A case study of antibody changes against a DUF2849 domain-containing protein

The target is a DUF2849 domain-containing protein from Alphaproteobacteria.

Target sequence: MTLQVYTASLLKEGLVAYLCIDTEGSYWSTDLNKAATAETDQAETLKSLAEQAERENIVIAAYAVDVELTENGTRPLENRERIRAYGPTITLPQSSDTKQAIVRAA

Starting antibody Fv, numbered sequentially along each chain: VH: QVQLQQSGAELVKPGASVKLSCKASGYTFTDHGMYWVKQRPGQGLEWIGEIVIRYDWKNFNEKFKSKATLTVDKSSSTAYMQLSSLTSEDSAVYYCTRGKWGAYWGQGTLVTVSA VL: DIQMTQSPASLSVSVGETVTITCRASENIDNELAWYQQKQGKSPQLLVYAASNLYDGVPSRFSGSGSGTQYSLKINSLQSEDFGSYYCQHKDSKSSTFGGGTKLEIK

Structure prediction before any mutation:
Amino acid sequence: MTLQVYTASLLKEGLVAYLCIDTEGSYWSTDLNKAATAETDQAETLKSLAEQAERENIVIAAYAVDVELTENGTRPLENRERIRAYGPTITLPQSSDTKQAIVRAA
Amino acid sequence: QVQLQQSGAELVKPGASVKLSCKASGYTFTDHGMYWVKQRPGQGLEWIGEIVIRYDWKNFNEKFKSKATLTVDKSSSTAYMQLSSLTSEDSAVYYCTRGKWGAYWGQGTLVTVSA
Amino acid sequence: DIQMTQSPASLSVSVGETVTITCRASENIDNELAWYQQKQGKSPQLLVYAASNLYDGVPSRFSGSGSGTQYSLKINSLQSEDFGSYYCQHKDSKSSTFGGGTKLEIK
Repeated sequence: MTLQVYTASLLKEGLVAYLCIDTEGSYWSTDLNKAATAETDQAETLKSLAEQAERENIVIAAYAVDVELTENGTRPLENRERIRAYGPTITLPQSSDTKQAIVRAA
Repeated sequence: QVQLQQSGAELVKPGASVKLSCKASGYTFTDHGMYWVKQRPGQGLEWIGEIVIRYDWKNFNEKFKSKATLTVDKSSSTAYMQLSSLTSEDSAVYYCTRGKWGAYWGQGTLVTVSA
Repeated sequence: DIQMTQSPASLSVSVGETVTITCRASENIDNELAWYQQKQGKSPQLLVYAASNLYDGVPSRFSGSGSGTQYSLKINSLQSEDFGSYYCQHKDSKSSTFGGGTKLEIK
């Protein structure tokens, strides 16, 4: 089953980030495993939130990425997107233990 | 003051469905999410799933994904959980709680599944 | 899924003693952890959120600490009203897991 997440670049930080939804609202995190995953009927919700974040100047260049859910977390189907999320070789970076939460829309 | 008022106890037969309610007051209903917790008699707490009400966005514990259906009625500020295909394993108290950190809990609804 | 291992399962202690309850997560949870107290027949009540923040109205004898995969709730100078069950909870944007609980009983 093909699922989607939304990715963008954080405007202020310049980092690759993924759209997340929690009980406080929406936010962007560098941790792909926290990204909201949409089935076909939920994709418009993610698109609308990503567009709102662009209008609010939180992120730039937002787009959907096809993913699959695995035992090891969320995995992009295209290699380009895996590299964008984790780099050319998957390693455990020293600072990867911290999610990055960004300002929620008012 | 924030209050979550849950529906009354349910006595139901195996194979039936039940719909539990959680009526919220004292805050703007769509500003927060709601999640549900199961507690069997004498046992610990189990997270069932949540609904982020503003976006109608749901997350579930995989164990409950086919058991529980979460909905809301924004006009009455009420969240609902339907439990389907009931078995004795579903006999428990069910709580609703608001937000990421459970500062506000409903009083619980006892569901007893008995032939 | 993240697993939460809470210990001990039960404690028998006296008023005035200091108690420490521990939760271990199967992976780093970035302080996304809460502690609850539950009296028999009652709803859980929040004590600590985000690992170390004391919820409003909770007595200062309660404190939370930890980081990464290991977290603790400490109760200094135990009072008679502190007996009951205690749970940790991890919650992030997609899921939540409770620890197995700790029953705190009077000795």

All structures here are computed, and every effect on binding is a judgement drawn from the modelled interface, with nothing measured.

1. VL S93Y changes a CDR-L3 serine that rests against target Tyr27 and hydrogen-bonds to the backbone of target Lys34. The mutant is predicted to bind worse than the starting design, which remains the incumbent. The tyrosine meets target Lys34 and the Asn33 backbone but leaves Tyr27, while VL Glu32 loses its salt bridge to target Lys34 and VL Lys94 its bond to target Ala35. The ring is probably too bulky here.

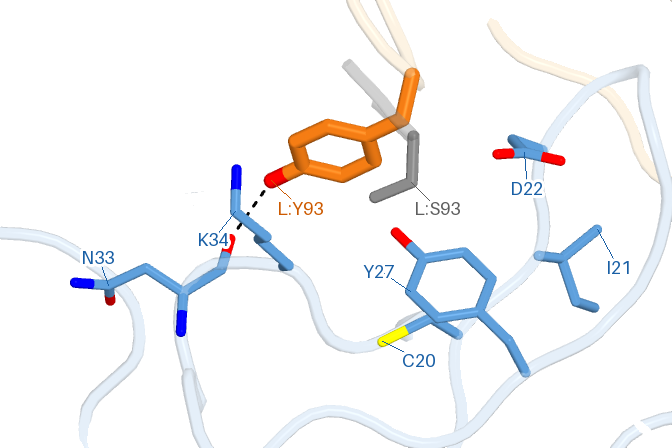
VL S93Y near target Tyr27, Asn33 and Lys34, with the old side chain gray, the new one orange and target residues blue. Each close-up shows one of several predicted models, with close polar atoms joined by dashes; the text counts only contacts that most of the models share.

2. VL D30T replaces a CDR-L1 aspartate that has no lasting contact with the target. Predicted binding is essentially unchanged, and the incumbent stays. Threonine is equally unengaged, so the lost charge seems to matter little.

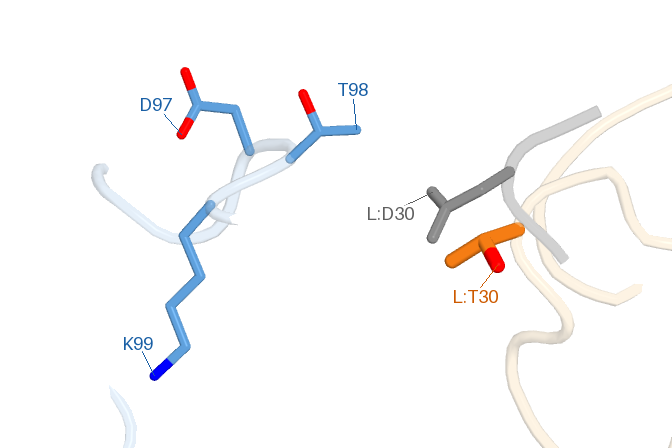
VL D30T with target Asp97, Thr98 and Lys99.

3. VH Y55L alters a CDR-H2 tyrosine lying against target Ile21, Gly25 and Leu49, and VH G99Y a CDR-H3 glycine that grazes target Thr23 and Glu24. The pair is predicted to bind far worse and is dropped. Leucine keeps those packing partners and the new tyrosine meets target Thr23, but the backbones of VH Gly33 and Lys100 lose their hydrogen bonds to that threonine. The loops may have shifted, though neither change can be blamed alone.

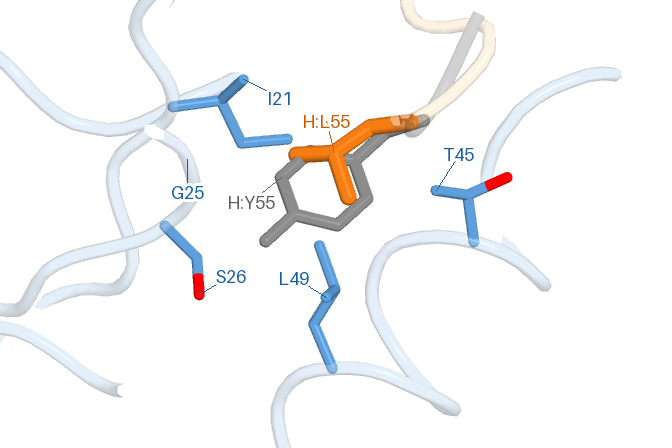
VH Y55L beside target Ile21, Gly25 and Leu49.

4. VL S93P returns to the serine touching target Tyr27 and Lys34. The prediction is level with the incumbent, so serine stays. Proline lies against both residues without the hydrogen bond, and VL Lys94 gains a bond to the target Asn33 backbone. Compact packing and this new bond may offset the loss.

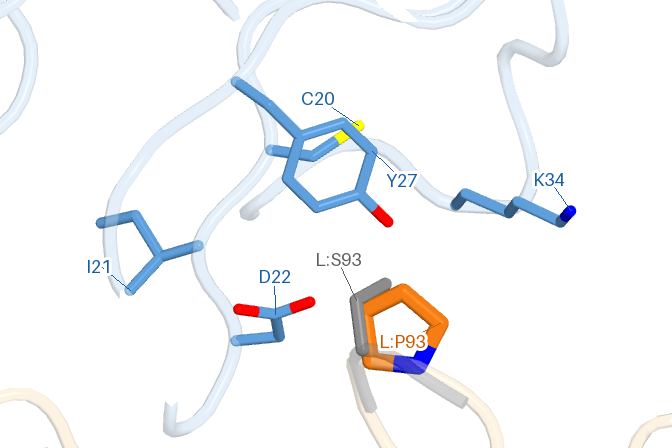
VL S93P near target Tyr27 and Lys34.

5. VL S93N exchanges the same serine, next to target Tyr27 and Lys34, for an amide. Predicted to bind better, this mutant becomes the incumbent. Asparagine hydrogen-bonds to target Tyr27 and the backbones of Ile21 and Lys34, and rests on Asp22. Being both donor and acceptor, the amide plausibly suits these polar groups. Elsewhere VH Tyr55 gains a bond to the target Ser26 backbone, while VH Gly33 and Lys100 lose theirs to target Thr23. The VL Glu32 salt bridge disappears, as it does with tyrosine and proline, so it looks dispensable.

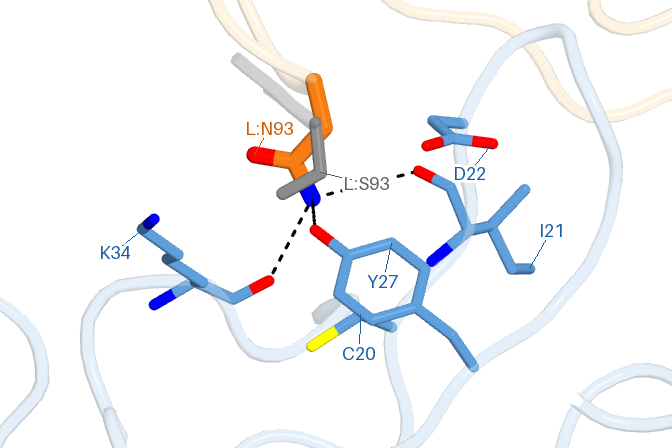
VL S93N among target Ile21, Asp22, Tyr27 and Lys34.

6. VH G33L adds a side chain to a CDR-H1 glycine that now only brushes target Thr23. Binding is predicted to be worse, and glycine is kept. Leucine presses on that threonine, while VH Val52 loses contact with it and VH Tyr55 loses its bond to target Ser26. The extra volume probably wedges the surfaces apart.

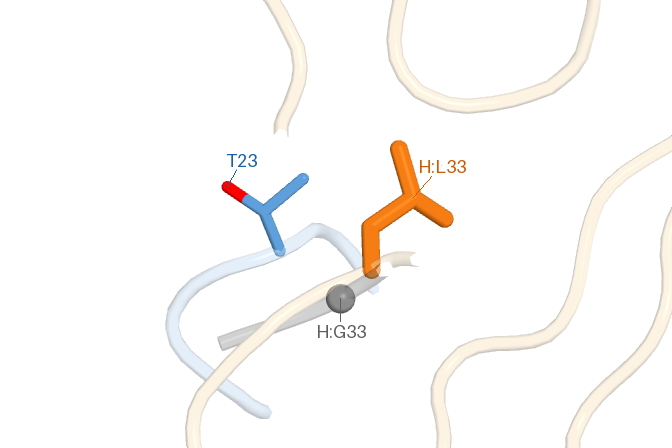
VH G33L beside target Thr23.

7. VH G33A changes the same glycine by target Thr23, while VH W57E replaces a CDR-H2 tryptophan set among target Ile21, Ala36, Thr37, Ala38, Gln42, Thr45 and Leu46. The mutant is predicted to bind far worse and is discarded. Its placement is too uncertain for new contacts to be read. A charge in this partly nonpolar patch is a likely cost, but the alanine may contribute.

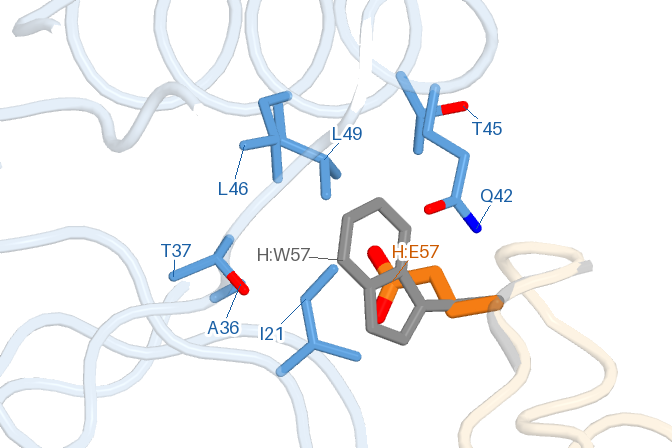
VH W57E laid onto the incumbent's pose, near target Ile21, Ala36, Gln42 and Leu46.

8. VH G99R replaces the CDR-H3 glycine that lightly touches target Thr23. No real difference in binding is predicted, and the incumbent stands. Arginine forms a salt bridge with target Glu24, whose benefit may be spent on shedding water and ordering a long side chain.

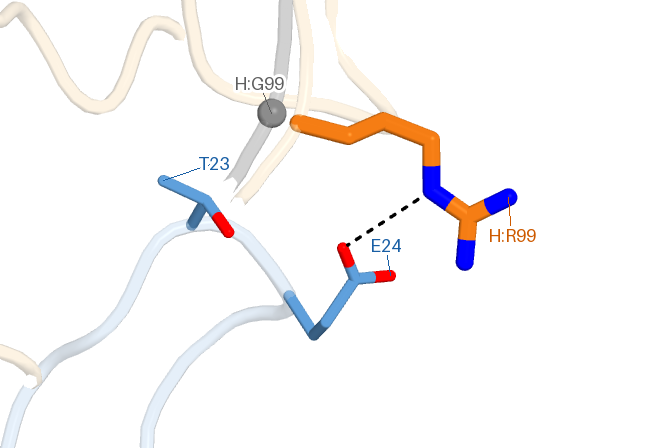
VH G99R with target Thr23 and Glu24.

9. VH D31N alters a CDR-H1 aspartate skimming target Thr23, and VL K94L a CDR-L3 lysine that lies along target Lys34 and bonds to the Asn33 and Ala35 backbones. Together they leave predicted binding about the same, and neither is kept. The asparagine stays peripheral, and leucine retains the packing without the hydrogen bonds. The contacts do not explain why that loss is tolerated.

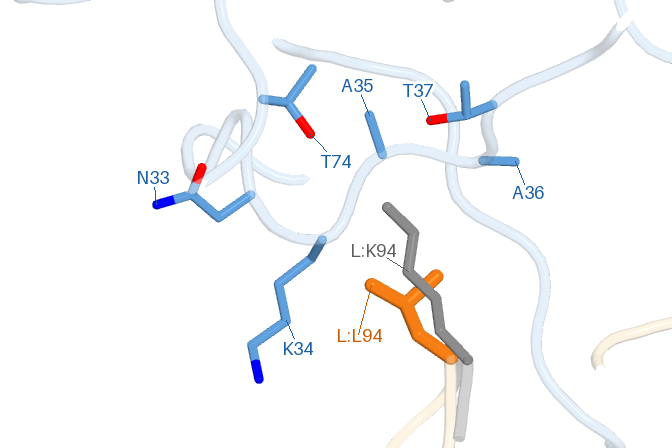
VL K94L near target Asn33, Lys34 and Ala35.

10. VH G33R puts a long, charged residue in place of the glycine brushing target Thr23. Far worse binding is predicted, so the incumbent holds. Arginine contacts the threonine, but VH Val52 and VL Asn93 come away from target Asp22, and the latter loses its bond to target Ile21. As with leucine, crowding is the likely cause.

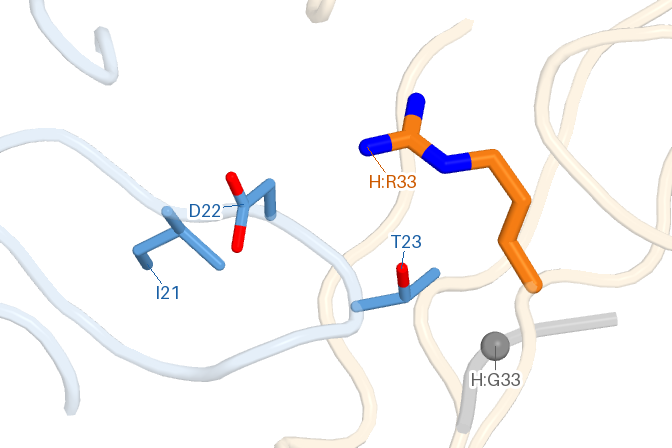
VH G33R with target Ile21, Asp22 and Thr23.

11. VH R54Y changes a CDR-H2 arginine in glancing contact with target Glu24 and Gly25. This mutant is predicted to bind worse and is set aside. Tyrosine finds no stable partner, which suggests that a positive charge near the glutamate helps even without a salt bridge.

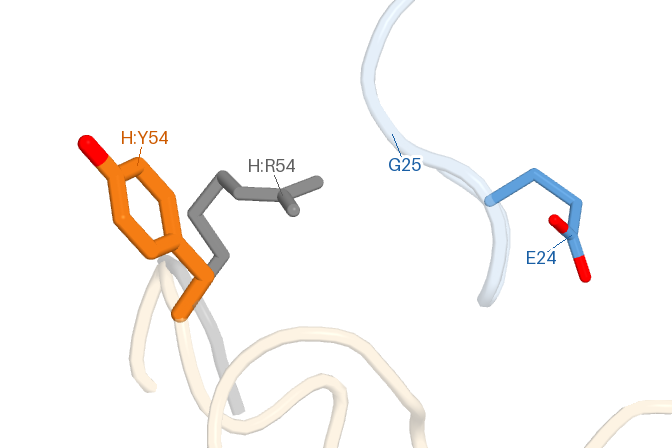
VH R54Y near target Glu24 and Gly25.

12. VH R54K changes that arginine by target Glu24, and VH W57F the tryptophan spanning target Ile21, the Ala36 loop and the helix bearing Thr45 and Leu46. The combination is predicted to bind better and takes over as incumbent. Lysine stays near the glutamate, phenylalanine keeps the patch except for target Thr37 and Ala38, and the VH Lys58 backbone gains a bond to target Gln42, though VL Asn93 loses its bond to target Tyr27. A smaller ring may let the loop settle closer, but the credit cannot be divided.

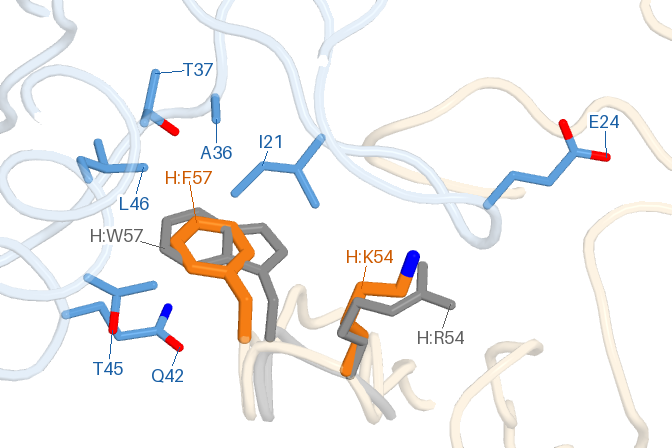
VH W57F and R54K with target Ile21, Glu24, Ala36, Gln42 and Leu46.

13. VH W101Y swaps a CDR-H3 tryptophan that makes no persistent target contact. Predicted binding holds steady, and the change is not adopted. Tyrosine also stays clear, so this position apparently contributes little directly.

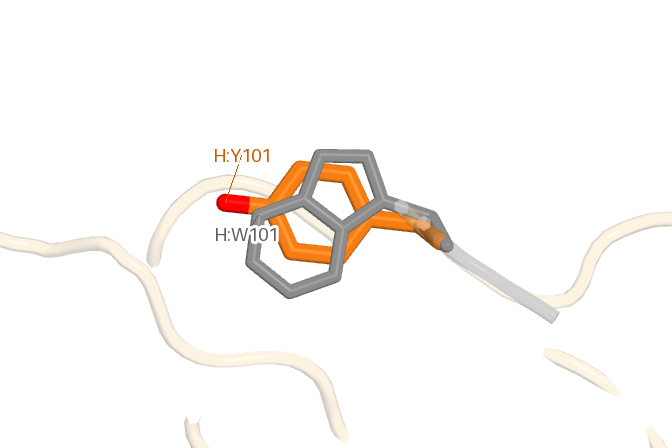
VH W101Y, with no target residue close enough to be drawn.

14. VH Y55G removes the ring that covers target Ile21, Gly25, Ser26 and Leu49, along with the hydroxyl of a residue bonded to the Ser26 backbone. The mutant is predicted to bind far worse, and tyrosine stays. Glycine merely grazes target Thr45, and the links from VH Phe57, Lys58 and Lys65 to target Ala36, Gln42 and Glu39, respectively, vanish. The ring seems to brace its neighbours as well as fill space.

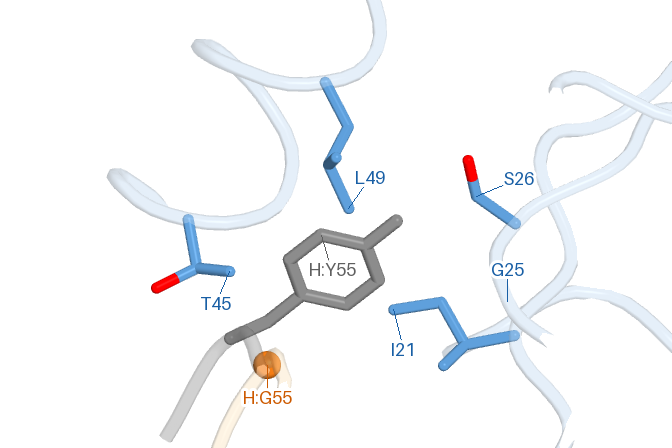
VH Y55G near target Ile21, Gly25, Ser26 and Leu49.

15. VL K94N shortens the lysine that lies over target Lys34 and Ala35 and bonds to the Asn33 and Ala35 backbones. Better binding is predicted, making this the incumbent. Asparagine keeps only the Ala35 bond, but VH Lys54 now bonds to the target Glu24 backbone and VH Tyr55 gains a bond to target Ser26. Removing positive charge beside target Lys34 while preserving a backbone bond may help; the leucine of mutant 9 does only the former.

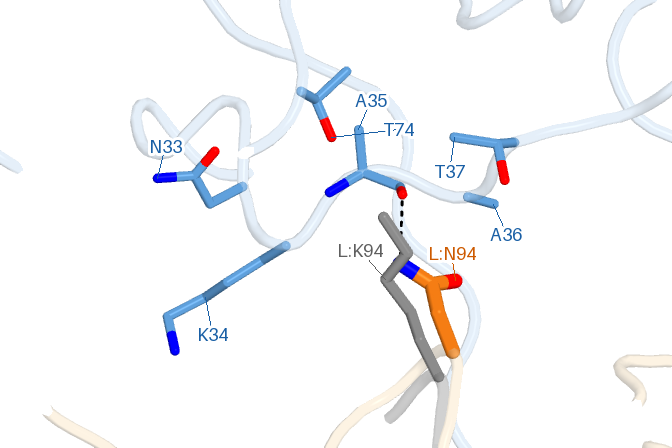
VL K94N beside target Asn33, Lys34 and Ala35.

16. VH G33L replaces the glycine, by now again bonded backbone to backbone with target Thr23, and VL N94T the asparagine bonded to target Ala35. This pair is predicted to bind far worse and is not retained. Both bonds go, leucine leans on target Thr23, and VH Val52 parts from target Asp22 and Thr23. Leucine alone is unfavourable in mutant 6, but threonine's share is unknown.

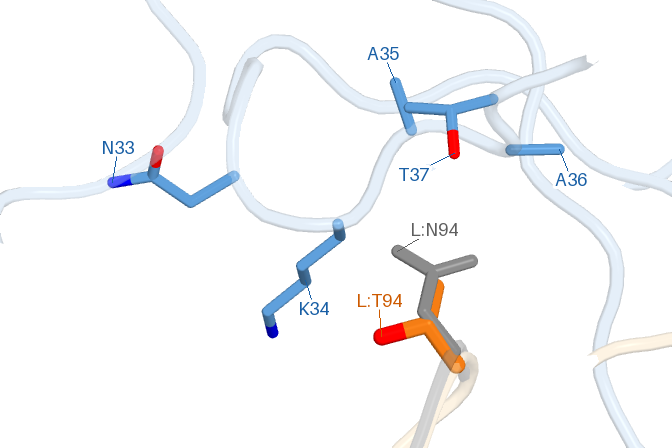
VL N94T near target Lys34, Ala35 and Ala36.

17. VH D31Y enlarges the aspartate at the fringe of target Thr23 and Glu24. The mutant is predicted to bind about as well as the incumbent, which stays. Tyrosine touches the same residues just as lightly, probably too far out to add packing, and VH Lys54 loses its bond to target Glu24 at no evident cost.

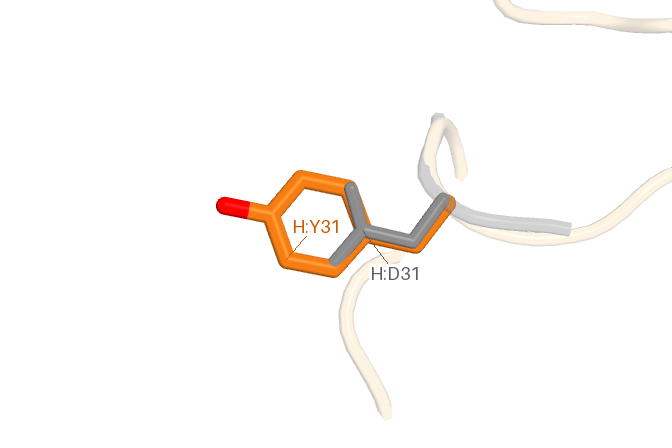
VH D31Y, shown without target residues.

The best design overall is mutant 15, carrying VH R54K and W57F with VL S93N and K94N. It is predicted to bind far better than the starting design, through a confidently modelled interface.

Final sequence: VH: QVQLQQSGAELVKPGASVKLSCKASGYTFTDHGMYWVKQRPGQGLEWIGEIVIKYDFKNFNEKFKSKATLTVDKSSSTAYMQLSSLTSEDSAVYYCTRGKWGAYWGQGTLVTVSA VL: DIQMTQSPASLSVSVGETVTITCRASENIDNELAWYQQKQGKSPQLLVYAASNLYDGVPSRFSGSGSGTQYSLKINSLQSEDFGSYYCQHKDNNSSTFGGGTKLEIK

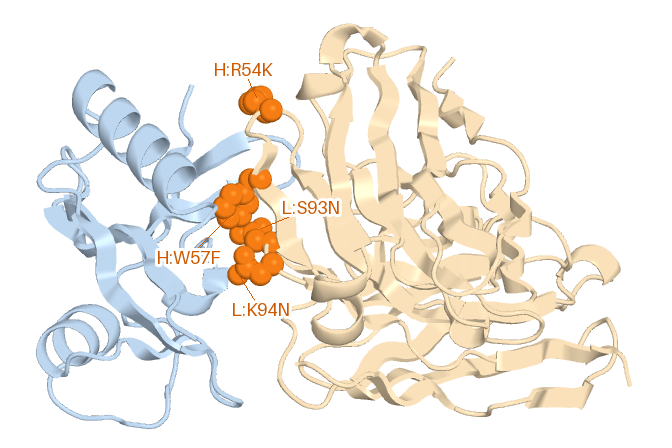
The final complex, with the target pale blue, the binder pale orange and side chains that differ from the start as orange spheres.

The predictions favor an aromatic CDR-H2 gathered around target Ile21. VH Val52 supplies compact nonpolar packing, VH Tyr55 covers target Gly25 and Leu49 while bonding to Ser26, and VH Phe57 meets target Ala36, Thr45 and Leu46. That phenylalanine is supported only together with VH Lys54, which keeps a positive charge near target Glu24. At the edge, the VH Lys58 backbone bonds to target Gln42 and framework VH Lys65 pairs with target Glu39. In CDR-L3, the predictions favor small neutral amides at VL 93 and 94 that can hydrogen-bond to the target backbone.

They also favor glycine at VH 33, where the backbone approaches target Thr23. They disfavor bulk there, tyrosine at VL 93 or VH 54, loss of the ring at VH 55 and, less certainly, an acid at VH 57. The changes tried at VL 30, VH 31 and VH 101, like the added salt bridge from VH 99, bring no predicted gain.